Reading a nanobody interface on a bacterial Clp R domain

The target, a bacterial Clp R domain-containing protein: MTGPEPLRLTEILTTSSAVANYLGQPEVTAGHMLSAIAILRGEMTMESLGRPVSPLVSRIQGGGGAEPRVRELAQRWFARLGGDVGAALDDVQLASFLEELYGLTSET

The starting binder, a nanobody: QVQLQESGGGVVGPGGSLRLACAFSGRTSSILVLAWFRQTPGEERDFVAAIDPVFGLISYGDFVEGRFTITRDNAKNTVNLQMNFLKPEDTADYYCAARVDDGEEYGIDYWGQGTQVTVSS

This is the structural model for those sequences.
């Protein structure tokens, strides 16, 4: 049986930051998170985003470098998981998370 | 590869305050989440608080009810738990924990030895 690979919120956050850094952008956006999820699921590669910005100029300011609405979304889910923050999201949780993320991209 | 050491436990009266600290060392850049749990005799560990090192996201257990605050001090490699308005029900061993990235899709958990908090009237 094939199905979606389970993903952890912590992996999504870490990979989203890596995507933003790869692109030399100062804030994690909903688009970066969607790309991160696709990368974690093996549906795309970091390199498909283009060539990386030089590591010397690629910077994320602090650990809170996310667009405000993306940070708010991530905060709600992090709080909801409680002691299970290290556990993989189930299919229902991931679908809900993705719907909220897509909602953020449509507002631009 | 990550070492955790708790401190700050002790005895306090009801309504009092304590500040717990967890010093972490080793491969600290691999930490995915830092957390506090507590355990009373005869019960399973209960979730107290967690903090994400990437975005600084915070989660609390329901029983915290705004009384505790988790913070991280990156310069000192510590995570702290400020506990206010302590109740006898908060008496427990408090454990620091870290989920560490081991290069796979899930990490490895490390636990400290625990520090006792006793709230007695």
């Amino acid at each position: 049986m094939t199905g979606p690979e389970p993903l952890r919120l912590t992996e999504i956050l870490t990979t989203s930051s890596a995507v933003a850094n790869y692109l030399g952008q100062p804030e994690v956006t909903a688009g970066h998170m969607l790309s991160a999820i696709a990368i974690l699921r093996g549906e795309m590669t970091m390199e498909s985003l283009g060539r990386p910005v030089s590591p010397l100029v690629s910077r994320i300011q602090g650990g809170g470098g996310a667009e405000p609405r993306v940070r708010e979304l991530a905060q709600r889910w992090f709080a909801r998981l409680g002691g299970d923050v290290g556990a993989a999201l189930d299919d229902v949780q991931l679908a809900s998370f993705l719907e909220e993320l897509y909602g953020l991209t449509s507002e631009t | 590869q990550v070492q955790l050491q708790e401190s700050g436990g002790g005895v306090v009266g009801p309504g009092g305050s304590l500040r717990l600290a967890c010093a972490f060392s080793g491969r600290t850049s691999s930490i995915l989440v830092l957390a506090w749990f507590r355990q009373t005799p005869g019960e399973e560990r209960d979730f107290v608080a967690a903090i994400d090192p990437v975005f600084g996201l915070i989660s609390y257990g329901d029983f915290v009810e705004g009384r505790f605050t988790i913070t991280r001090d990156n310069a000192k490699n510590t995570v702290n738990l400020q506990m206010n308005f302590l109740k006898p029900e908060d008496t427990a061993d408090y454990y620091c924990a870290a989920r560490v990235d081991d290069g796979e899709e899930y990490g490895i958990d490390y636990w400290g030895q625990g520090t006792q908090v006793t709230v007695s009237s």

The site combines helical target residues, including L13, R71, A74, Q75 and F78, with loop residues such as R8, V28, A66 and V85. The nanobody meets it largely through CDR2, with help from CDR1, CDR3 and the framework. Numbering runs sequentially along each chain and follows no antibody scheme.

All structures and binding effects here are computed, not measured. Each trial makes replacements in the template, meaning the best design so far, and is compared with it.

1. Q: What do V to L at position 54 and S to T at position 59 do to binding? A: They are predicted to impair it severely, and the template stays. In the template's CDR2, V54 grazes target L13, T14, S17, G63 and G64, while S59 rests on target F78 and hydrogen-bonds to the backbone of A79. The variant finds no reliable binding position. Both replacements add bulk, so crowding is plausible, but this trial cannot separate them.

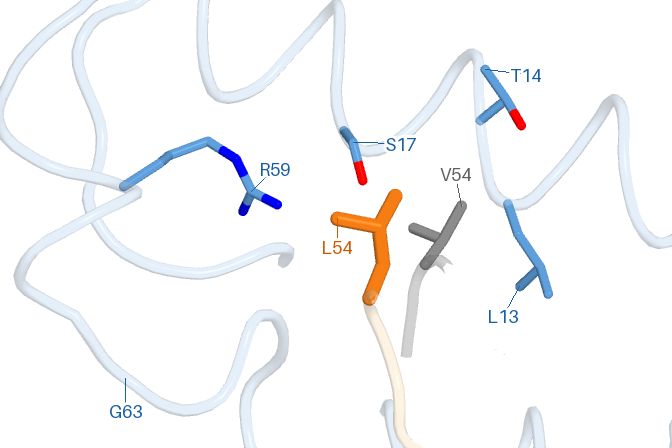
V to L at position 54 near target L13, T14, S17 and G63, with the old side chain gray, the new one orange and target residues blue. Only one of the repeated predictions is pictured each time, with dashes for its possible hydrogen bonds; the description keeps to bonds found in a majority of the models.

2. Q: Do A to G at position 50 and I to T at position 51 give better affinity than the template has? A: No, predicted affinity is poorer, and neither is kept. Binder A50 sits against target F78, which I51 just brushes. The variant cannot be placed with confidence. Glycine removes a methyl group and threonine is smaller and more polar than isoleucine, so either might weaken the support around that ring.

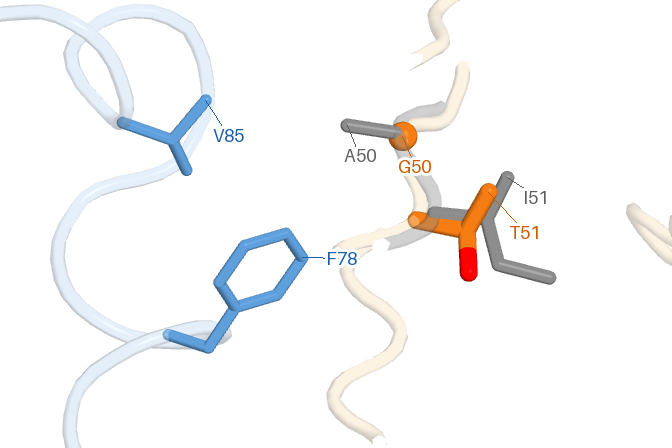
A to G at position 50 and I to T at position 51, overlaid on the earlier design's pose beside target F78 and V85.

3. Q: If G to S at position 107 were made, would binding suffer? A: No, it is predicted to hold steady, and the template remains. G107 in CDR3 lightly touches target R8, whereas serine has no lasting partner. Binder E105 loses its backbone hydrogen bond to R8, and binder F55 gains contact with target G65. These shifts may cancel, or may simply matter little.

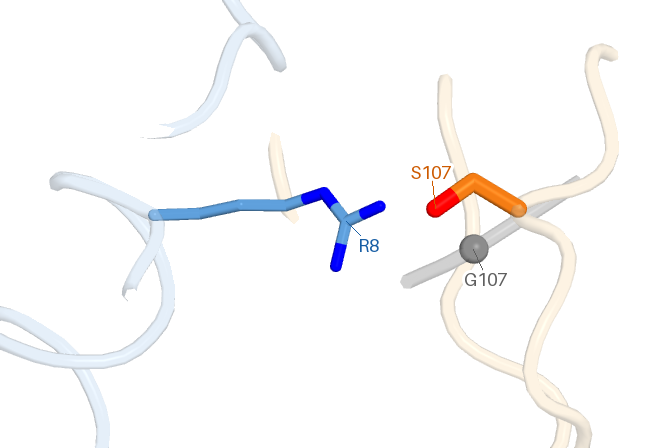
G to S at position 107, with target R8.

4. Q: How does G to Y at position 107 alter recognition of the target? A: Predicted recognition is essentially unchanged, so glycine stays. Tyrosine turns a glancing touch on target R8 into real packing, as aromatic rings often do with arginine. The lack of benefit suggests that this part of the site has room for a large side chain but offers little in return.

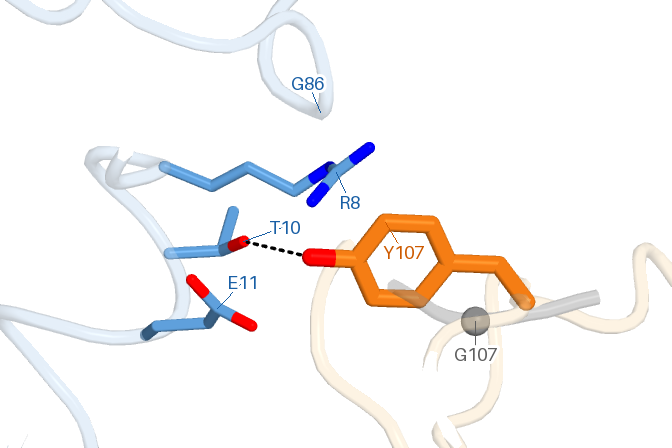
G to Y at position 107, with target R8, T10, E11 and G86.

5. Q: What does D to N at position 109 do to binding? A: It enhances predicted binding, and this variant becomes the template. Neither residue at this CDR3 position keeps a steady contact with the target, so the contacts do not explain the gain. The replacement removes a negative charge while preserving shape, which could affect the loop's conformation or its longer-range electrostatics.

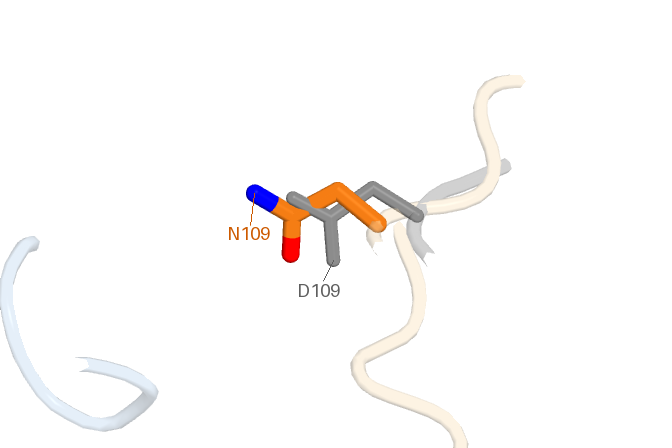
D to N at position 109, with no target residue near enough to draw.

6. Q: Does F to I at position 55 give better affinity than the template has? A: No, predicted affinity is far poorer, and phenylalanine stays. F55 in CDR2 nestles against target L13, V28, G65 and A66, and its backbone hydrogen-bonds to R71. With isoleucine, no dependable pose emerges. Hydrophobicity alone seems insufficient: a shorter, branched side chain probably cannot fill the space that the flat ring occupies.

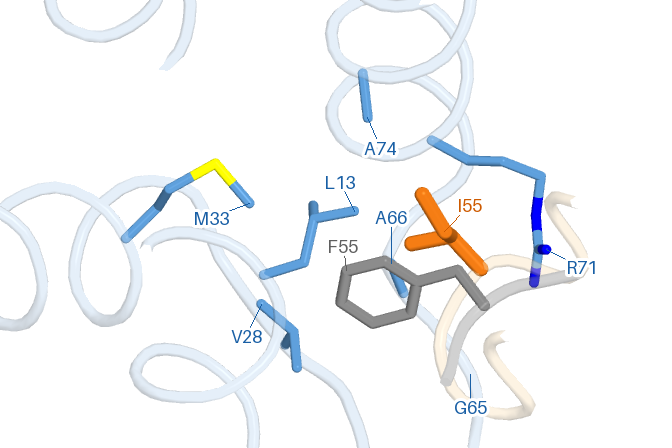
F to I at position 55, among target L13, V28, M33, A66 and R71.

7. Q: If P to T at position 53 and D to A at position 101 were made, would binding suffer? A: No, predicted binding improves greatly, and both enter the template. Neither position holds a steady target contact, before or after. Elsewhere, binder F55 now reaches target A74, and the backbone of binder G56 hydrogen-bonds to target R71. Losing the proline may let CDR2 settle differently, while the alanine removes a negative charge from CDR3. The credit belongs to the pair, since neither is tested alone.

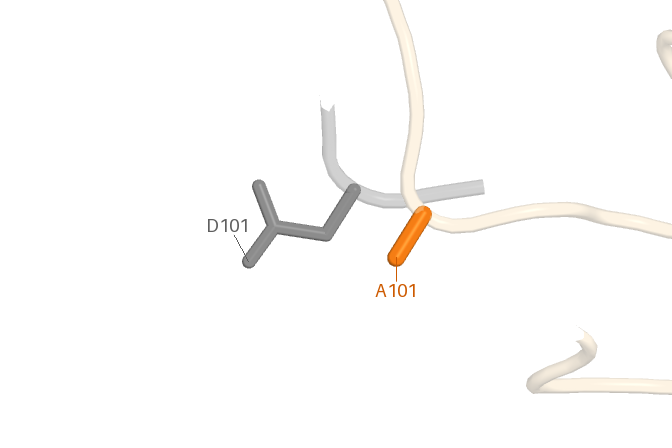
D to A at position 101, with no target residue close enough to show.

8. Q: How does I to V at position 108 alter recognition of the target? A: Predicted recognition improves, and valine is carried forward. I108 in CDR3 presses on target V85, which the shorter valine only skims. Meanwhile, binder R99 gains packing against target G86. Trimming the side chain may let CDR3 sit more comfortably against this target loop, even though the direct contact becomes lighter.

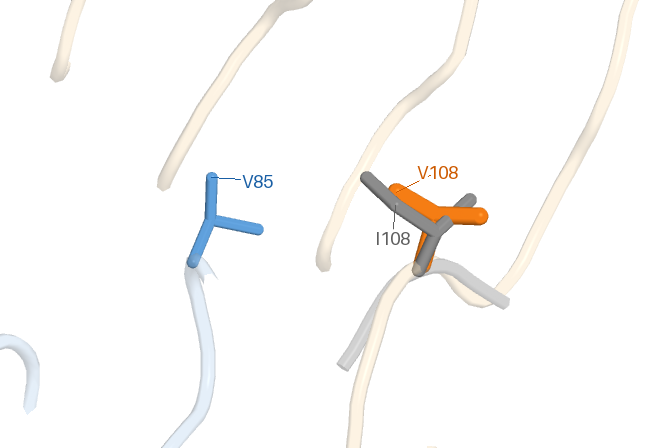
I to V at position 108, beside target V85.

9. Q: What does F to Y at position 55 do to binding? A: It sharply impairs predicted binding, and the template is unchanged. Binder F55 is now surrounded by target L13, V28, M33, A66 and A74, with its backbone still bonded to R71. Tyrosine adds only a hydroxyl, yet the variant has no convincing pose. Together with the isoleucine result, this suggests a snug, nonpolar pocket that selects for both shape and chemistry.

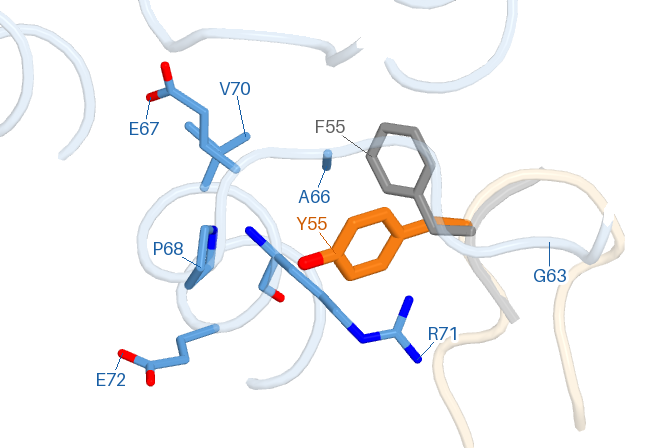
F to Y at position 55, overlaid on the earlier design's pose near target G63, A66, P68, V70 and R71.

10. Q: Do G to L at position 56 and I to L at position 58 give better affinity than the template has? A: No, predicted affinity is much poorer, and both are dropped. These CDR2 residues bind through their backbones, G56 to target R71 and I58 to target Q75. The variant's placement is uncertain. Leucine retains the backbone groups, so the trouble may lie in bulk or loop shape, with either replacement a possible cause.

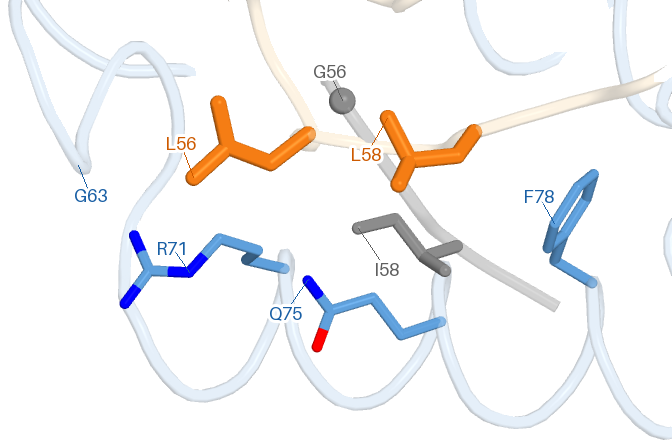
G to L at position 56 and I to L at position 58, with target G63, R71, Q75 and F78.

11. Q: If S to T at position 59 were made on its own, would binding suffer? A: No, it is expected to hold steady, and serine stays. Threonine keeps the contact with target F78 and adds A79. Binder V33 picks up target T10, framework F37 and F47 trade target G83 for V85, and binder G56 loses its bond to R71. This tolerance points toward position 54 as the problem in trial 1, although the template has changed since then.

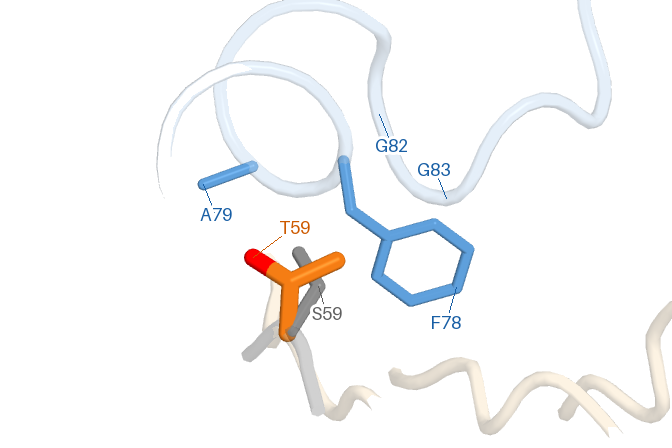
S to T at position 59, with target F78, A79, G82 and G83.

12. Q: How do D to E at position 52 and L to G at position 57 alter recognition of the target? A: Predicted recognition becomes far worse, so neither is adopted. Binder D52 leans on target F78, and L57 lies along the helix across R71, A74, Q75 and F78. No trustworthy pose is found for the variant. Glycine strips away a broad hydrophobic contact, an obvious suspect, but the longer glutamate could also be disruptive.

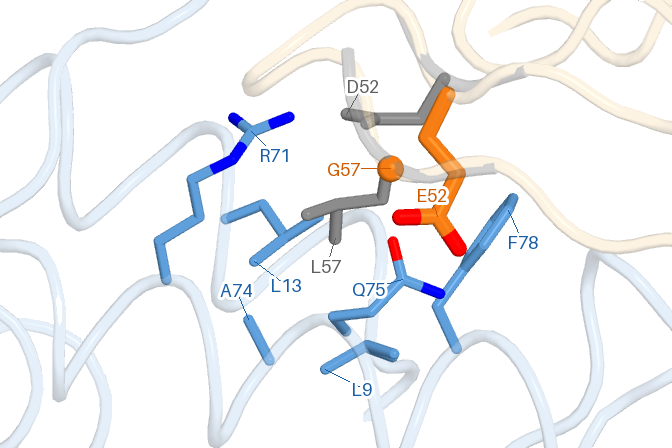
L to G at position 57 and D to E at position 52, overlaid on the earlier design's pose near target L13, R71, A74, Q75 and F78.

13. Q: What does G to L at position 56 do to binding on its own? A: It impairs predicted binding heavily, and glycine stays. G56 bonds through its backbone to target R71, while the leucine variant cannot be confidently docked. This replacement could therefore account for trial 10 by itself. Since trial 11 loses the same hydrogen bond harmlessly, glycine's value probably lies in its small size or the backbone angles it allows.

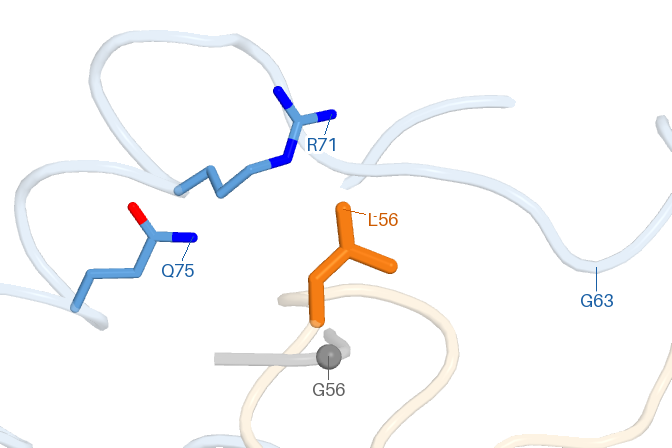
G to L at position 56, with target G63, R71 and Q75.

14. Q: Do V to Y at position 33 and L to I at position 57 give better affinity than the template has? A: No, predicted affinity falls steeply, and the template stands. V33 in CDR1 fits against target F78 and V85, while binder L57 covers the helix from R71 to F78. The variant has no reliable pose. Tyrosine may be too large, or isoleucine's earlier branch may spoil the fit, and their effects cannot be told apart.

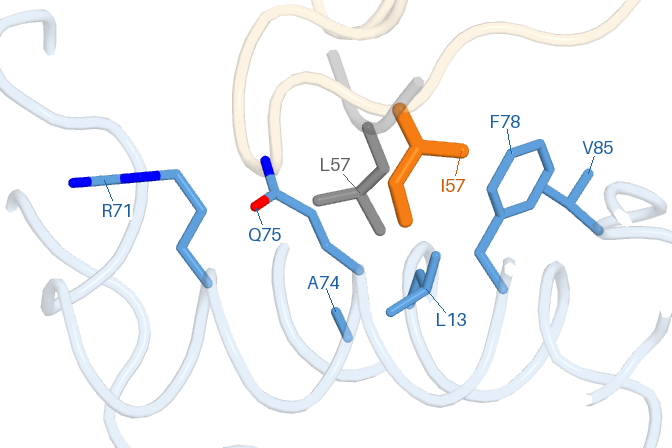
L to I at position 57, with target L13, R71, A74, Q75 and F78.

15. Q: If E to I at position 104 were made, would binding suffer? A: No, predicted binding stays about level, and the replacement is not kept. Neither side chain at this CDR3 position engages the target steadily, though nearby binder Y106 gains packing on target R8. As in trial 4, extra contact with R8 brings no evident benefit. Nor does removing a negative charge from CDR3 always help.

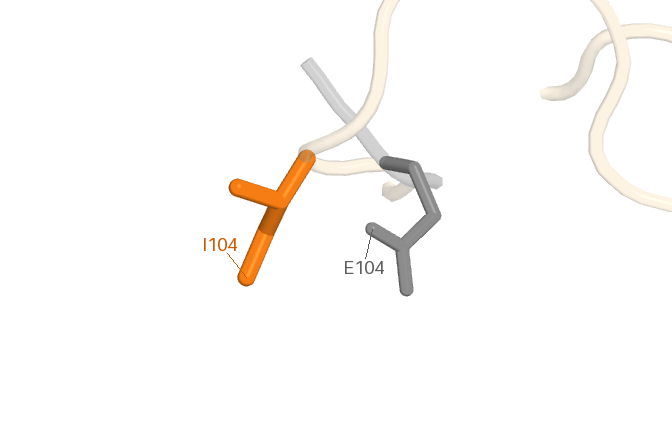
E to I at position 104, with no target residue within drawing distance.

16. Q: How do A to N at position 50 and G to S at position 107 alter recognition of the target? A: Predicted recognition is about the same, and the template is retained. N50 preserves alanine's contact with target F78 and adds a hydrogen bond to the backbone of G82. S107 gives up glycine's faint touches on target V85 and G86. Binder S59 gains target A79, but binder F37 loses target G83, and G56 loses its bond to R71. Position 50 apparently accepts a modest polar side chain, at least in this pairing.

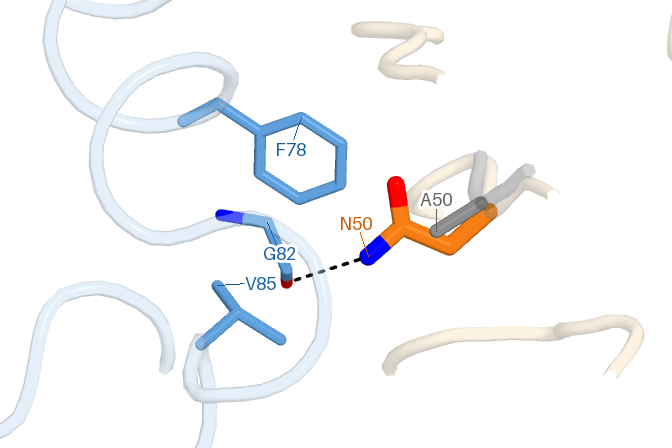
A to N at position 50, with target F78, G82 and V85.

17. Q: What does S to W at position 59 do to binding? A: It is predicted to impair binding drastically, so serine remains. Binder S59 sits directly against target F78, and with tryptophan there the complex has no dependable arrangement. Threonine is tolerated at this position, which suggests room for an extra methyl group but not for a large double ring.

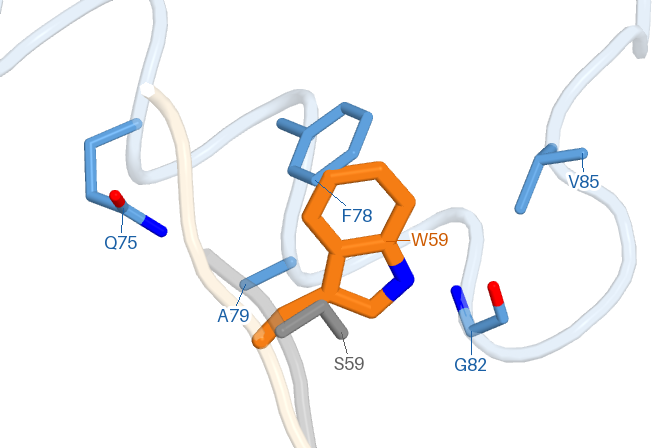
S to W at position 59, overlaid on the earlier design's pose near target Q75, F78, A79, G82 and V85.

18. Q: Does D to N at position 52 give better affinity than the template has? A: No, predicted affinity is poorer, and aspartate stays. Both side chains rest on target F78, so the contacts do not account for the loss. Their shapes are nearly identical, and aspartate's charge or hydrogen-bonding pattern may help organise CDR2. The same replacement helps at position 109, showing how much its effect depends on location.

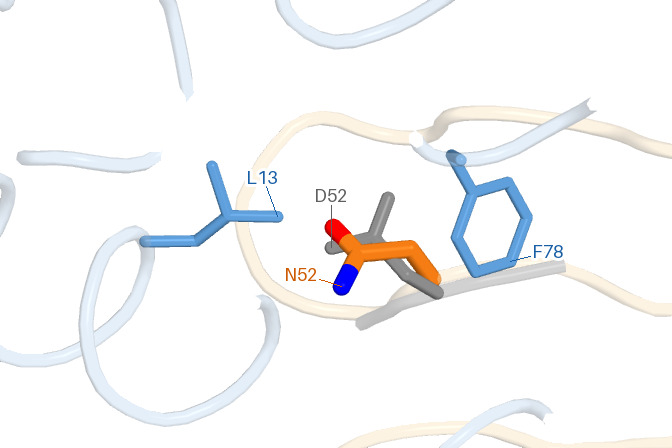
D to N at position 52, with target L13 and F78.

The best design is the template established in trial 8. It carries P to T at position 53, D to A at position 101, I to V at position 108 and D to N at position 109. It is predicted to bind far better than the starting nanobody, with moderate confidence in the modelled interface.

Its sequence: QVQLQESGGGVVGPGGSLRLACAFSGRTSSILVLAWFRQTPGEERDFVAAIDTVFGLISYGDFVEGRFTITRDNAKNTVNLQMNFLKPEDTADYYCAARVADGEEYGVNYWGQGTQVTVSS

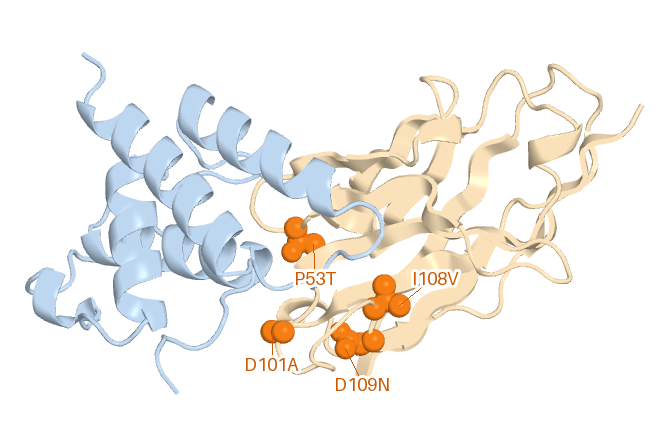
The whole final complex, with the target pale blue, the binder pale orange and side chains that differ from the start as orange spheres.

What does this target want from a binder? The predictions favor an interface carried by CDR2. Binder position 55 calls for phenylalanine in the pocket formed by target L13, V28, M33, A66 and A74, with isoleucine and tyrosine both best avoided. Position 56 favors glycine over a bulky residue, and backbone hydrogen bonds tie this stretch to target R71 and Q75. Leucine at 57 and valine at 54 are the safer choices, though their replacements are tested only in pairs.

Around target F78, the predictions favor compact side chains: valine at binder position 33, alanine or possibly asparagine at 50, aspartate at 52, and serine or threonine at 59. Asparagine at 52 and tryptophan at 59 are disfavored. Framework F37 and F47 complete the surface against the target loop around G83.

The predicted gains come from the margins: the smaller valine at 108, neutral asparagine at 109, and threonine at 53 together with alanine at 101. Extra packing on target R8 earns little. Overall, the predictions favor preserving the close fit to the pocket and to F78 while adjusting the loop residues around it.